The chemical problem at this site is that it is greasy in the middle and polar around the edge. The target is a glutaredoxin family protein from Ornithinibacillus, and glutaredoxins are small thiol-disulfide redox proteins. The patch in question has an oily core of M51, L54, I59, F60, F73 and L75. Around it sit a polar loop at S19, D20 and N21, next to C22, and an acidic spot at D71 beside H72. A binder has to fill the core without burying charge there, and still satisfy the rim.

The target sequence is: MGQIEEDSFMDLQITVYISDNCKYCQRVLDMLNESNVRYEVKNVTQEKNFMKELQGQGIFGTPATYIHRNDHFILGLQTEKLKKVLNIK

The starting antibody Fv, heavy chain then light chain, is: VH: EVKLVESGGGLVQPGGSLRLACATSGFTLSDYTMSWVRQPPGKALEWLGFIQSKDFLYTTEYSASVKGRFTISRDNSQSSLYLQMNTLRAEDSATYYCARQPQFGDPYFEYWGQGTLVTVSA VL: DIVMTQSPSSLAVSAGEKVTMNCKSSQSLYNSKLGVNFLAWYQQKPGQSPKLLIYWASTRHSGVPDRFTGSGSGTDFALTISSVQAEDLAVYYCKQGHVPFTFGGGTKLEIK

Here is the predicted structure of the unmutated complex.
């Protein structure tokens, strides 16, 4: 239980909504993994409740990256926005 | 090259039915949310509804003006989008466009077809 | 449904002049979770299909000339053409992006 868990826990305030066979979803997840950012995955194709969560926000596509601390979504493959919000690179 | 081509417009009597088609090419239809939009001659654009991508299980939404009368469907193997119009009224006379939303479902129309004219008259 | 009101309904200007047209929504179009306004502008030239100009209120679509500028937030939006060209003769529509989507009535731009 190290000090690094606290920093990683702050980064785990991230949920990535994905769908089956989504190549851009994988690119977002790869970027997060390379940056040691913890995240939760919600697959909207496999779980209709996750689809309803996005639709209720006016979001009709994946990937959608939700940053809990900011209460903010980043849609699609917006890697520069993601890097800024997550303070990486 | 992305291309959308509407067809099936024509003259129809009030109370009649008509099926419009939108032939698509240059992209994989199942990956995109597709909309139908109409424009009566000399008037503003009106959104009619959409059918969502495979990721959202092809769910549909309709404007109140056509809900219950119009049905959007797709045939991904034919790369075609359809609008089935039932119980047509004079106020349904318009040019009908199909339109594609962006890959991530953002709420705007990147590509439009040329339109097909529907005239409903007694 | 969100009502979109455009003004003026028409205007005529000389080539090279600056024009601003307005779009007002009955409800805020700002989506705080996405940090954007769900507002787009379309251009429809005579006899043509609409073409996307601006999305998220102020982002120019690919290939749209720099003279087109979208601005505003919340309920009040504007499209500005800094130096009108002859080919800008069109009807301009705003559209809000909350389901059900709704368009404004249009602003017809004529070149004297």
């Amino acid at each position: 239980m190290g000090q690094i868990e606290e920093d990683s826990f702050m980064d785990l305030q991230i949920t990535v909504y994905i769908s089956d066979n989504c190549k851009y979803c994988q690119r977002v997840l790869d970027m997060l993994n390379e940056s040691n950012v913890r995240y939760e995955v919600k697959n909207v194709t496999q779980e209709k409740n996750f689809m309803k969560e996005l639709q209720g926000q006016g979001i009709f596509g994946t990937p959608a990256t939700y940053i809990h601390r900011n209460d903010h979504f980043i849609l699609g493959l917006q890697t520069e926005k993601l890097k800024k919000v997550l303070n990486i690179k | 090259e992305v291309k959308l081509v509407e067809s099936g417009g024509g003259l129809v009597q009030p109370g009649g039915s008509l099926r419009l088609a939108c032939a698509t090419s240059g992209f994989t239809l199942s990956d995109y949310t597709m909309s139908w939009v109409r424009q009566p001659p000399g008037k503003a654009l009106e959104w009619l509804g959409f059918i969502q991508s495979k990721d959202f299980l092809y769910t549909t939404e309709y404007s109140a003006s056509v809900k219950g009368r119009f049905t959007i469907s797709r045939d991904n193997s034919q790369s075609s989008l359809y609008l089935q119009m039932n119980t047509l009224r004079a106020e349904d006379s318009a040019t009908y466009y199909c339109a594609r939303q962006p890959q991530f479902g953002d709420p705007y129309f990147e590509y439009w077809g040329q339109g097909t004219l529907v005239t409903v008259s007694a | 449904d969100i009502v979109m009101t455009q003004s003026p309904s028409s205007l005529a200007v000389s080539a090279g002049e600056k024009v601003t047209m307005n779009c007002k929504s009955s409800q805020s179009l700002y989506n705080s979770k996405l940090g954007v306004n769900f507002l787009a502008w379309y251009q429809q030239k005579p006899g043509q299909s609409p073409k996307l100009l601006i999305y998220w209120a102020s982002t120019r679509h690919s290939g749209v000339p720099d003279r087109f500028t979208g601005s505003g937030s919340g309920t009040d939006f504007a499209l500005t053409i800094s130096s009108v060209q002859a080919e800008d003769l069109a009807v301009y529509y705003c559209k809000q992006g909350h389901v059900p989507f709704t368009f404004g009535g249009g602003t017809k731009l004529e070149i004297k």

Numbering runs straight along each chain as shown, so it won't match the usual antibody schemes. The structures and the binding effects here are all computed; they are plausible, but they are predictions, not measurements.

In the starting model, heavy-chain F50, F56 and L57 (CDR-H2) covered the oily core around F60 and M51, while D55 hydrogen-bonded to S19 and T62. Heavy-chain F104 (CDR-H3) sat against Y24 and G76. On the light chain, K33 (CDR-L1) formed a salt bridge with D71, L34 filled a pocket made by I59, F73 and L75, and V99 (CDR-L3) touched F60.

Step 1: in the event of heavy-chain F50E, affinity for the target would probably decrease, so the parent stayed as it was. F50 in CDR-H2 had rested against the target's F60. E50 hardly met that ring, and light-chain V99 lost its contact with F60 too. The likely reason is that a charged carboxylate is a poor partner for an aromatic surface.

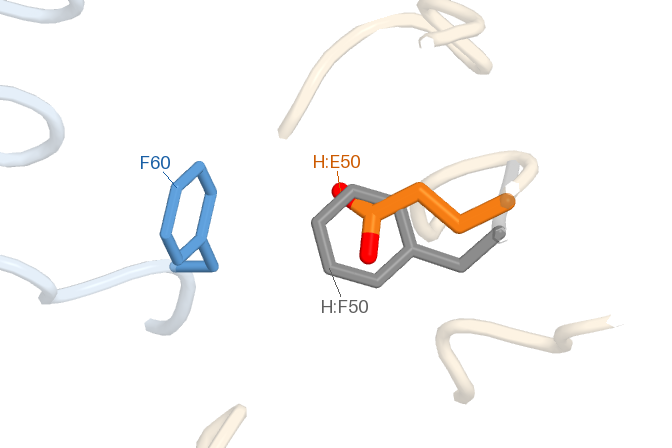
Close-up of heavy-chain F50E, with the old side chain in gray, the new one in orange and target residue F60 in blue. Throughout, dashed lines are the polar contacts of just the one model drawn; the text follows the consensus of the predictions, so the two can differ.

Step 2: in terms of binding the target, light-chain L34N presumably made the binder far inferior to the parent, and it was dropped. L34 in CDR-L1 had been in contact with the target's I59, F73 and L75. With N34 the model could not settle on a trustworthy placement, so there are no new contacts to interpret. A polar amide in an oily pocket is a reasonable suspect.

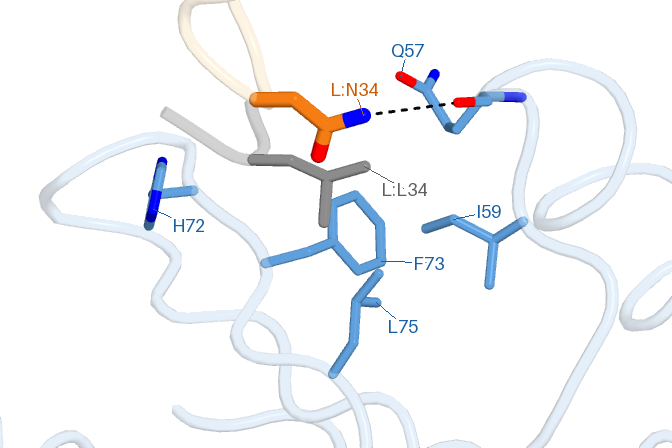
Close-up of light-chain L34N, with target residues Q57, I59, H72, F73 and L75.

Step 3: the binder with light-chain L34T was expected to bind the target less avidly than the parent, which was kept. T34 still touched I59 and L75 but lost F73. Over on the heavy chain, F56 picked up V44 and let go of L54 and Q55. Threonine is smaller and more polar than leucine, which probably left the pocket less well filled.

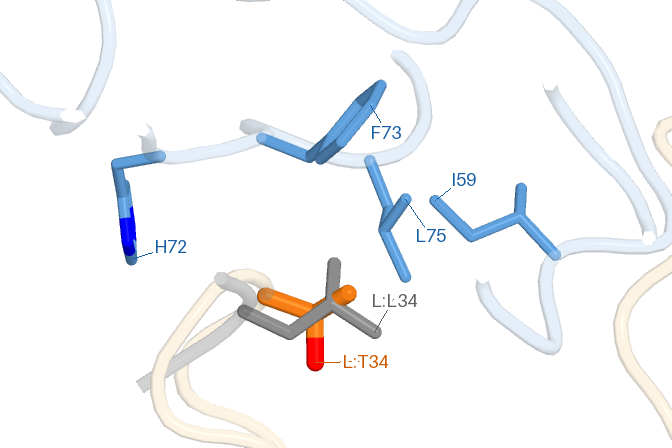
Close-up of light-chain L34T, with target residues I59, H72, F73 and L75.

Step 4: it was through light-chain L34G that the binder was modified, and its predicted affinity for the target fell a long way. The parent carried on unchanged. Glycine has no side chain to offer I59, F73 or L75, and once again the model gave no placement worth trusting. The simplest inference is that the pocket was left empty.

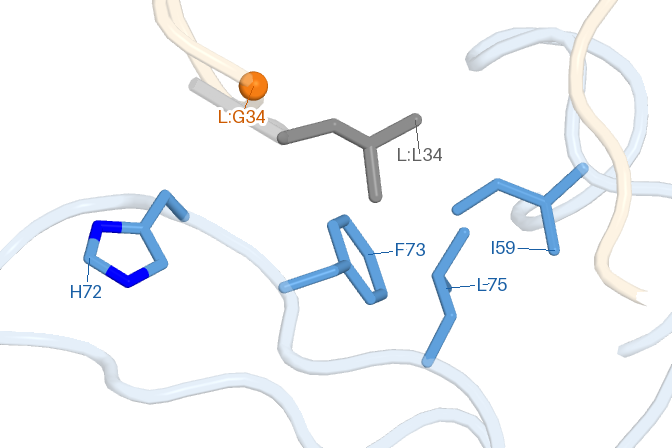
Close-up of light-chain L34G, with target residues I59, H72, F73 and L75.

Step 5: the thing to know about light-chain L34A is that it was predicted to weaken the interaction with the target, so it was not carried forward. A34 reached only L75, losing I59 and F73. Heavy-chain F56 lost L54 and Q55, while heavy-chain D55 gained contact with D20 and hydrogen bonds to N21, side chain and backbone. Those extra polar contacts evidently didn't compensate; alanine is probably just too small here.

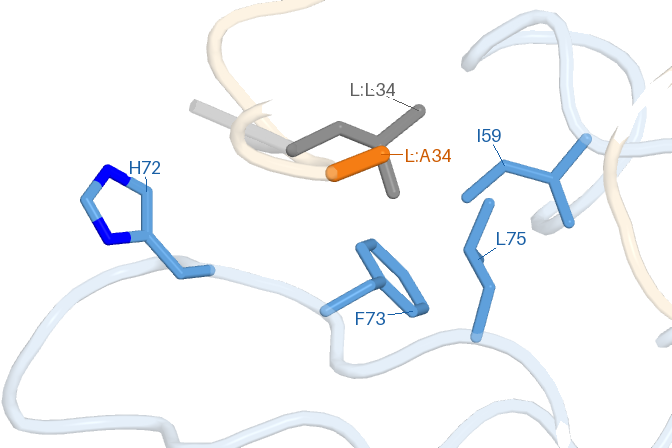
Close-up of light-chain L34A, with target residues I59, H72, F73 and L75.

Step 6: in the event of heavy-chain L57F, affinity for the target would probably decrease, and the parent was retained. L57 in CDR-H2 had touched only M51. F57 spread over T45, K48 and M51, and neighboring D55 gained N21. On paper that is a larger interface, so the contacts don't explain this result.

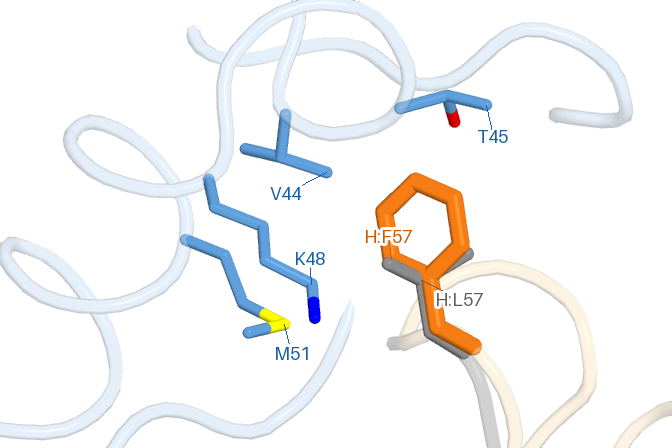
Close-up of heavy-chain L57F, with target residues V44, T45, K48 and M51.

Step 7: in terms of binding the target, light-chain L34I presumably made the binder about on par with the parent; with no clear benefit, it was not adopted. I34 kept I59 and L75 but lost F73, and heavy-chain F56 swapped L54 for V44. Compare this with L34T, which touched the same two pocket residues and came out worse. Isoleucine is the oilier of the two, which probably suits this pocket.

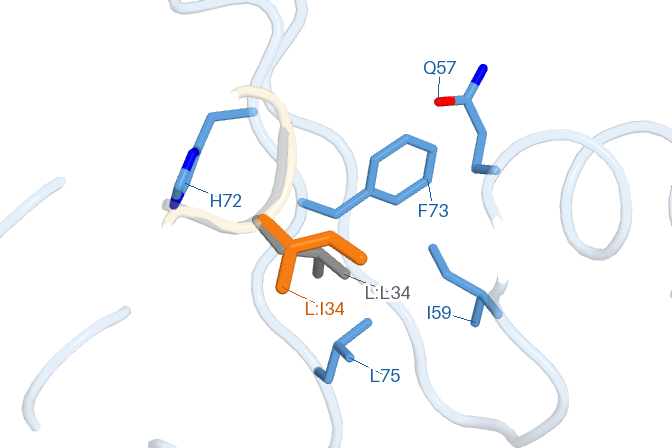
Close-up of light-chain L34I, with target residues Q57, I59, H72, F73 and L75.

Step 8: the binder with light-chain G35L was expected to bind the target more avidly than the parent, so L35 was carried forward. G35 in CDR-L1 had made only slight contact with the target's H72, whereas L35 lay properly against it. The cost was a hydrogen bond from the backbone of K33 to H72. My inference is that the added nonpolar surface over H72 outweighed that loss.

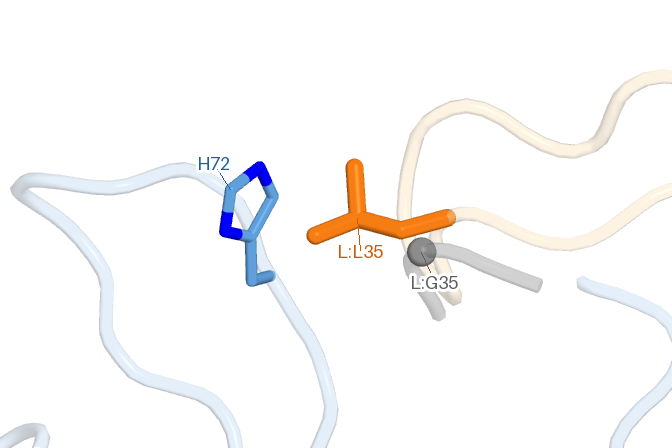
Close-up of light-chain G35L, with target residue H72.

Step 9: it was through heavy-chain D55Y that the binder was modified, and its predicted affinity for the target rose by a large margin. Y55 joined L35 in the new parent. D55 in CDR-H2 had hydrogen-bonded to S19 and T62. Y55 gave up the T62 bond, held S19 through its own backbone, and laid its side chain against S19 and C22. A large aromatic ring probably covers this loop better than a small charged group.

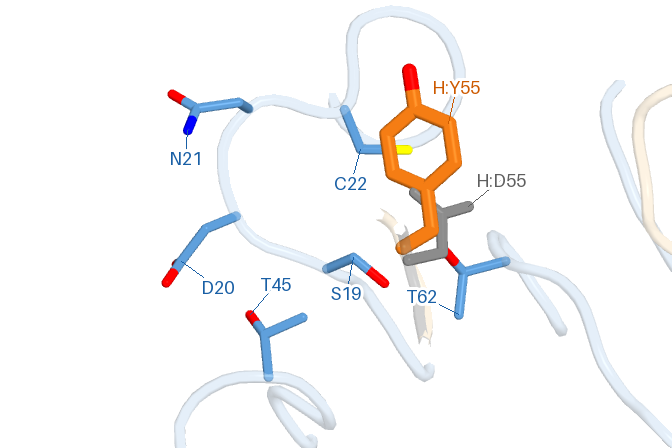
Close-up of heavy-chain D55Y, with target residues S19, D20, N21, C22, T45 and T62.

Step 10: the thing to know about heavy-chain D106F is that it was predicted to leave the interaction with the target about as it was, and D106 stayed in the parent. D106 in CDR-H3 had only grazed the target's L75. F106 made solid contact with it, aromatic against aliphatic, yet that earned no clear gain. The contacts don't say why.

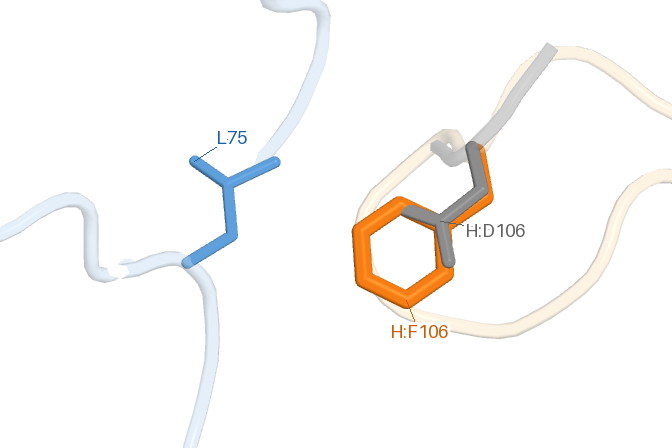
Close-up of heavy-chain D106F, with target residue L75.

Step 11: in the event of heavy-chain F56E, affinity for the target would probably decrease sharply, so F56 was kept. F56 in CDR-H2 spanned M51, L54, Q55, F60 and G61. E56 lost L54 and Q55, and L57 came away from M51. Two hydrogen bonds appeared, from E56 to the backbone of T62 and from heavy-chain Q52 to the backbone of F60, but they didn't rescue it. Negative charge in an oily spot is the likely culprit.

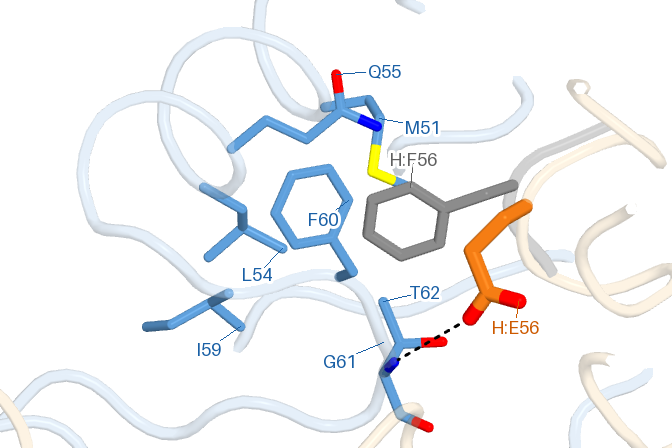
Close-up of heavy-chain F56E, with target residues M51, L54, Q55, I59, F60, G61 and T62.

Step 12: in terms of binding the target, heavy-chain F56I presumably made the binder far inferior to the parent, which was left alone. I56 still met M51, F60 and G61 but, like E56, lost L54 and Q55. Isoleucine is thoroughly nonpolar, so greasiness alone doesn't seem to be enough at this position. The reach of a flat aromatic ring probably matters as well.

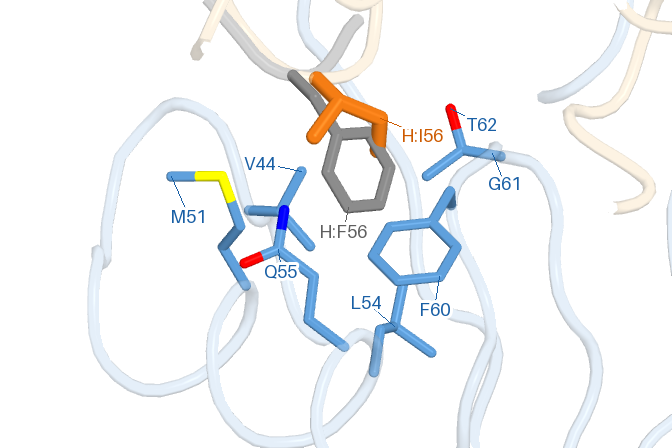
Close-up of heavy-chain F56I, with target residues V44, M51, L54, Q55, F60, G61 and T62.

Step 13: the binder with heavy-chain Y55S was expected to bind the target less avidly than the parent, so Y55 remained. S55 kept the backbone hydrogen bond to S19 but lost the side-chain contacts with S19 and C22. That is a useful control: the backbone bond survived and the prediction still got worse, which suggests that the tyrosine side chain itself was contributing.

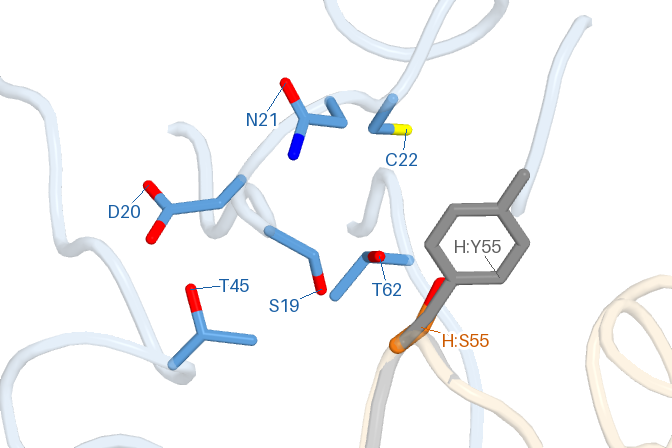
Close-up of heavy-chain Y55S, with target residues S19, D20, N21, C22, T45 and T62.

Step 14: it was through heavy-chain F56Y that the binder was modified, and its predicted affinity for the target fell. The parent kept F56. This one is instructive, because Y56 held every contact F56 had and added hydrogen bonds to the backbone of I59 and G61. The contact list alone would have pointed the other way. One possible reason is the cost of burying a polar hydroxyl, but the contacts don't show it.

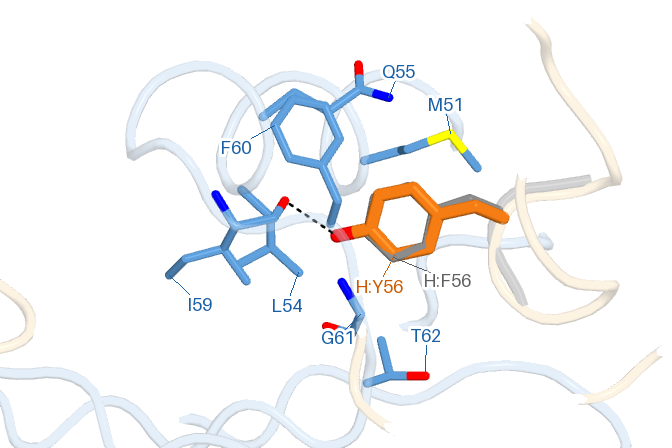
Close-up of heavy-chain F56Y, with target residues M51, L54, Q55, I59, F60, G61 and T62.

Step 15: the thing to know about heavy-chain D106E is that it was predicted to strengthen the interaction with the target, and E106 entered the parent. E106 made firm contact with L75, where D106 had only grazed it. Heavy-chain F104 also reached L75, while light-chain L34 let go of it. The longer side chain probably helps with reach, but F106 touched L75 too without a clear gain, so that contact can't be the whole story.

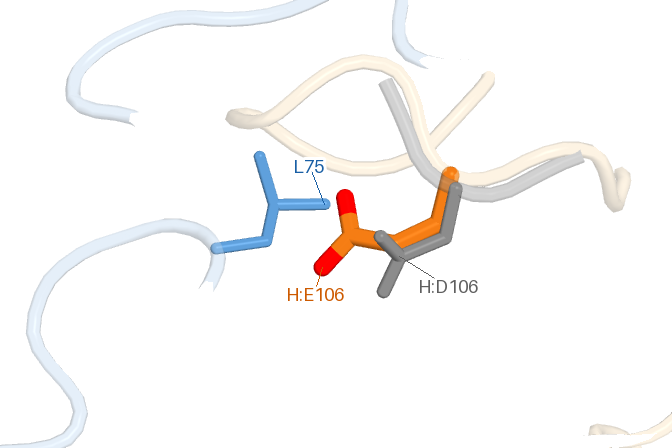
Close-up of heavy-chain D106E, with target residue L75.

Step 16: in the event of heavy-chain G105Y, affinity for the target would probably decrease sharply, so G105 stayed. G105 in CDR-H3 had only brushed F60. Y105 pressed onto I59 and F60, but its neighbors F104 and E106 both lost L75, and light-chain L34 moved back onto it. The likeliest reading is that the bulky side chain disturbed the loop around it.

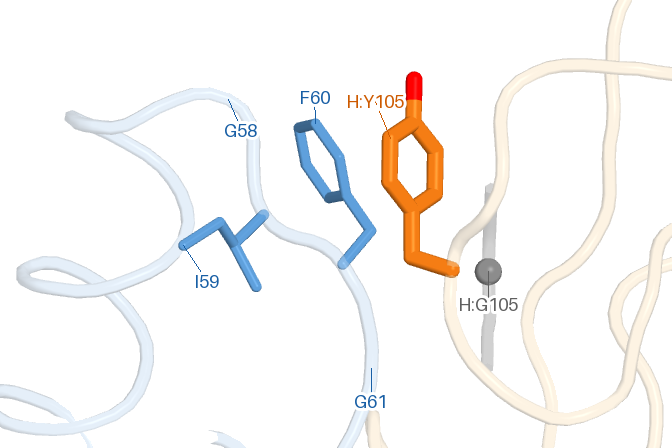
Close-up of heavy-chain G105Y, with target residues G58, I59, F60 and G61.

Step 17: in terms of binding the target, heavy-chain F56H presumably made the binder inferior to the parent, and F56 was kept. H56 held M51, Q55, F60 and G61 but lost L54, while gaining hydrogen bonds to Q55 and to the backbone of G61. Histidine is aromatic but smaller and more polar than phenylalanine, which probably suits this oily surface less well.

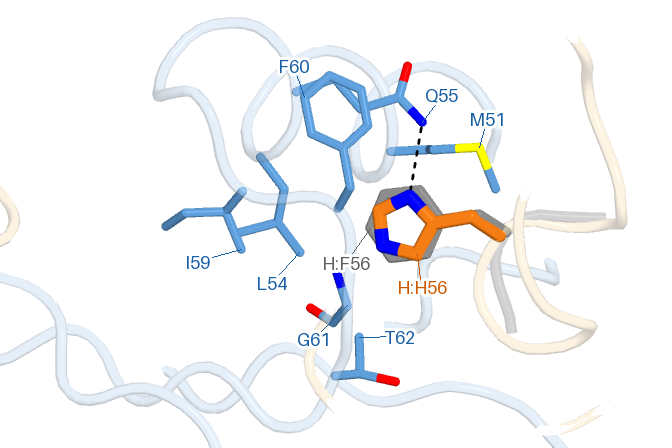
Close-up of heavy-chain F56H, with target residues M51, L54, Q55, I59, F60, G61 and T62.

The best design overall was therefore the parent from step 15, which carried light-chain G35L and heavy-chain D55Y and D106E. It was predicted to bind far better than the starting antibody, and its modelled interface was a confident one. Its sequence is: VH: EVKLVESGGGLVQPGGSLRLACATSGFTLSDYTMSWVRQPPGKALEWLGFIQSKYFLYTTEYSASVKGRFTISRDNSQSSLYLQMNTLRAEDSATYYCARQPQFGEPYFEYWGQGTLVTVSA VL: DIVMTQSPSSLAVSAGEKVTMNCKSSQSLYNSKLLVNFLAWYQQKPGQSPKLLIYWASTRHSGVPDRFTGSGSGTDFALTISSVQAEDLAVYYCKQGHVPFTFGGGTKLEIK

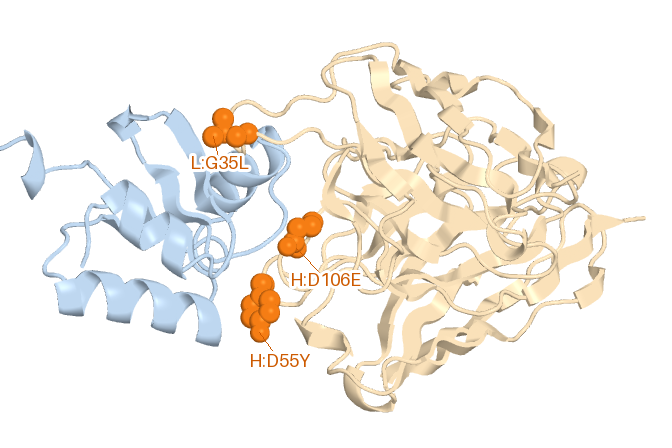
The whole final complex, with the target in pale blue, the binder in pale orange and the side chains that differ from the start as orange spheres.

So what does this target want from a binder? The predictions favor phenylalanine at heavy-chain 56, over M51, L54, Q55, F60 and G61. Glutamate, isoleucine, tyrosine and histidine all did worse there, so avoid charge, avoid losing the ring, and don't assume that extra hydrogen bonds will pay. Heavy-chain 50 should probably stay aromatic against F60; glutamate was the only alternative tried.

At light-chain 34, the pocket of I59, F73 and L75 favors a branched, fully nonpolar side chain. Leucine and isoleucine were about equal, while threonine, alanine, asparagine and glycine all lost ground. Next door at 35, leucine over H72 looked better than glycine.

For the S19 and C22 loop, the predictions favor tyrosine at heavy-chain 55 over both aspartate and serine. At 106, glutamate came out ahead, though the contacts don't fully explain it. Keep heavy-chain 105 as glycine rather than tyrosine, and 57 as leucine rather than phenylalanine. Light-chain K33, with its salt bridge to D71, and N31, bonded to the backbone of Q57, were never varied; they look sensible to keep, but their value is untested.

The broader lesson is that adding contacts is not the same as improving predicted binding. L57F, F56Y and G105Y all gained contacts of their own and still fell behind.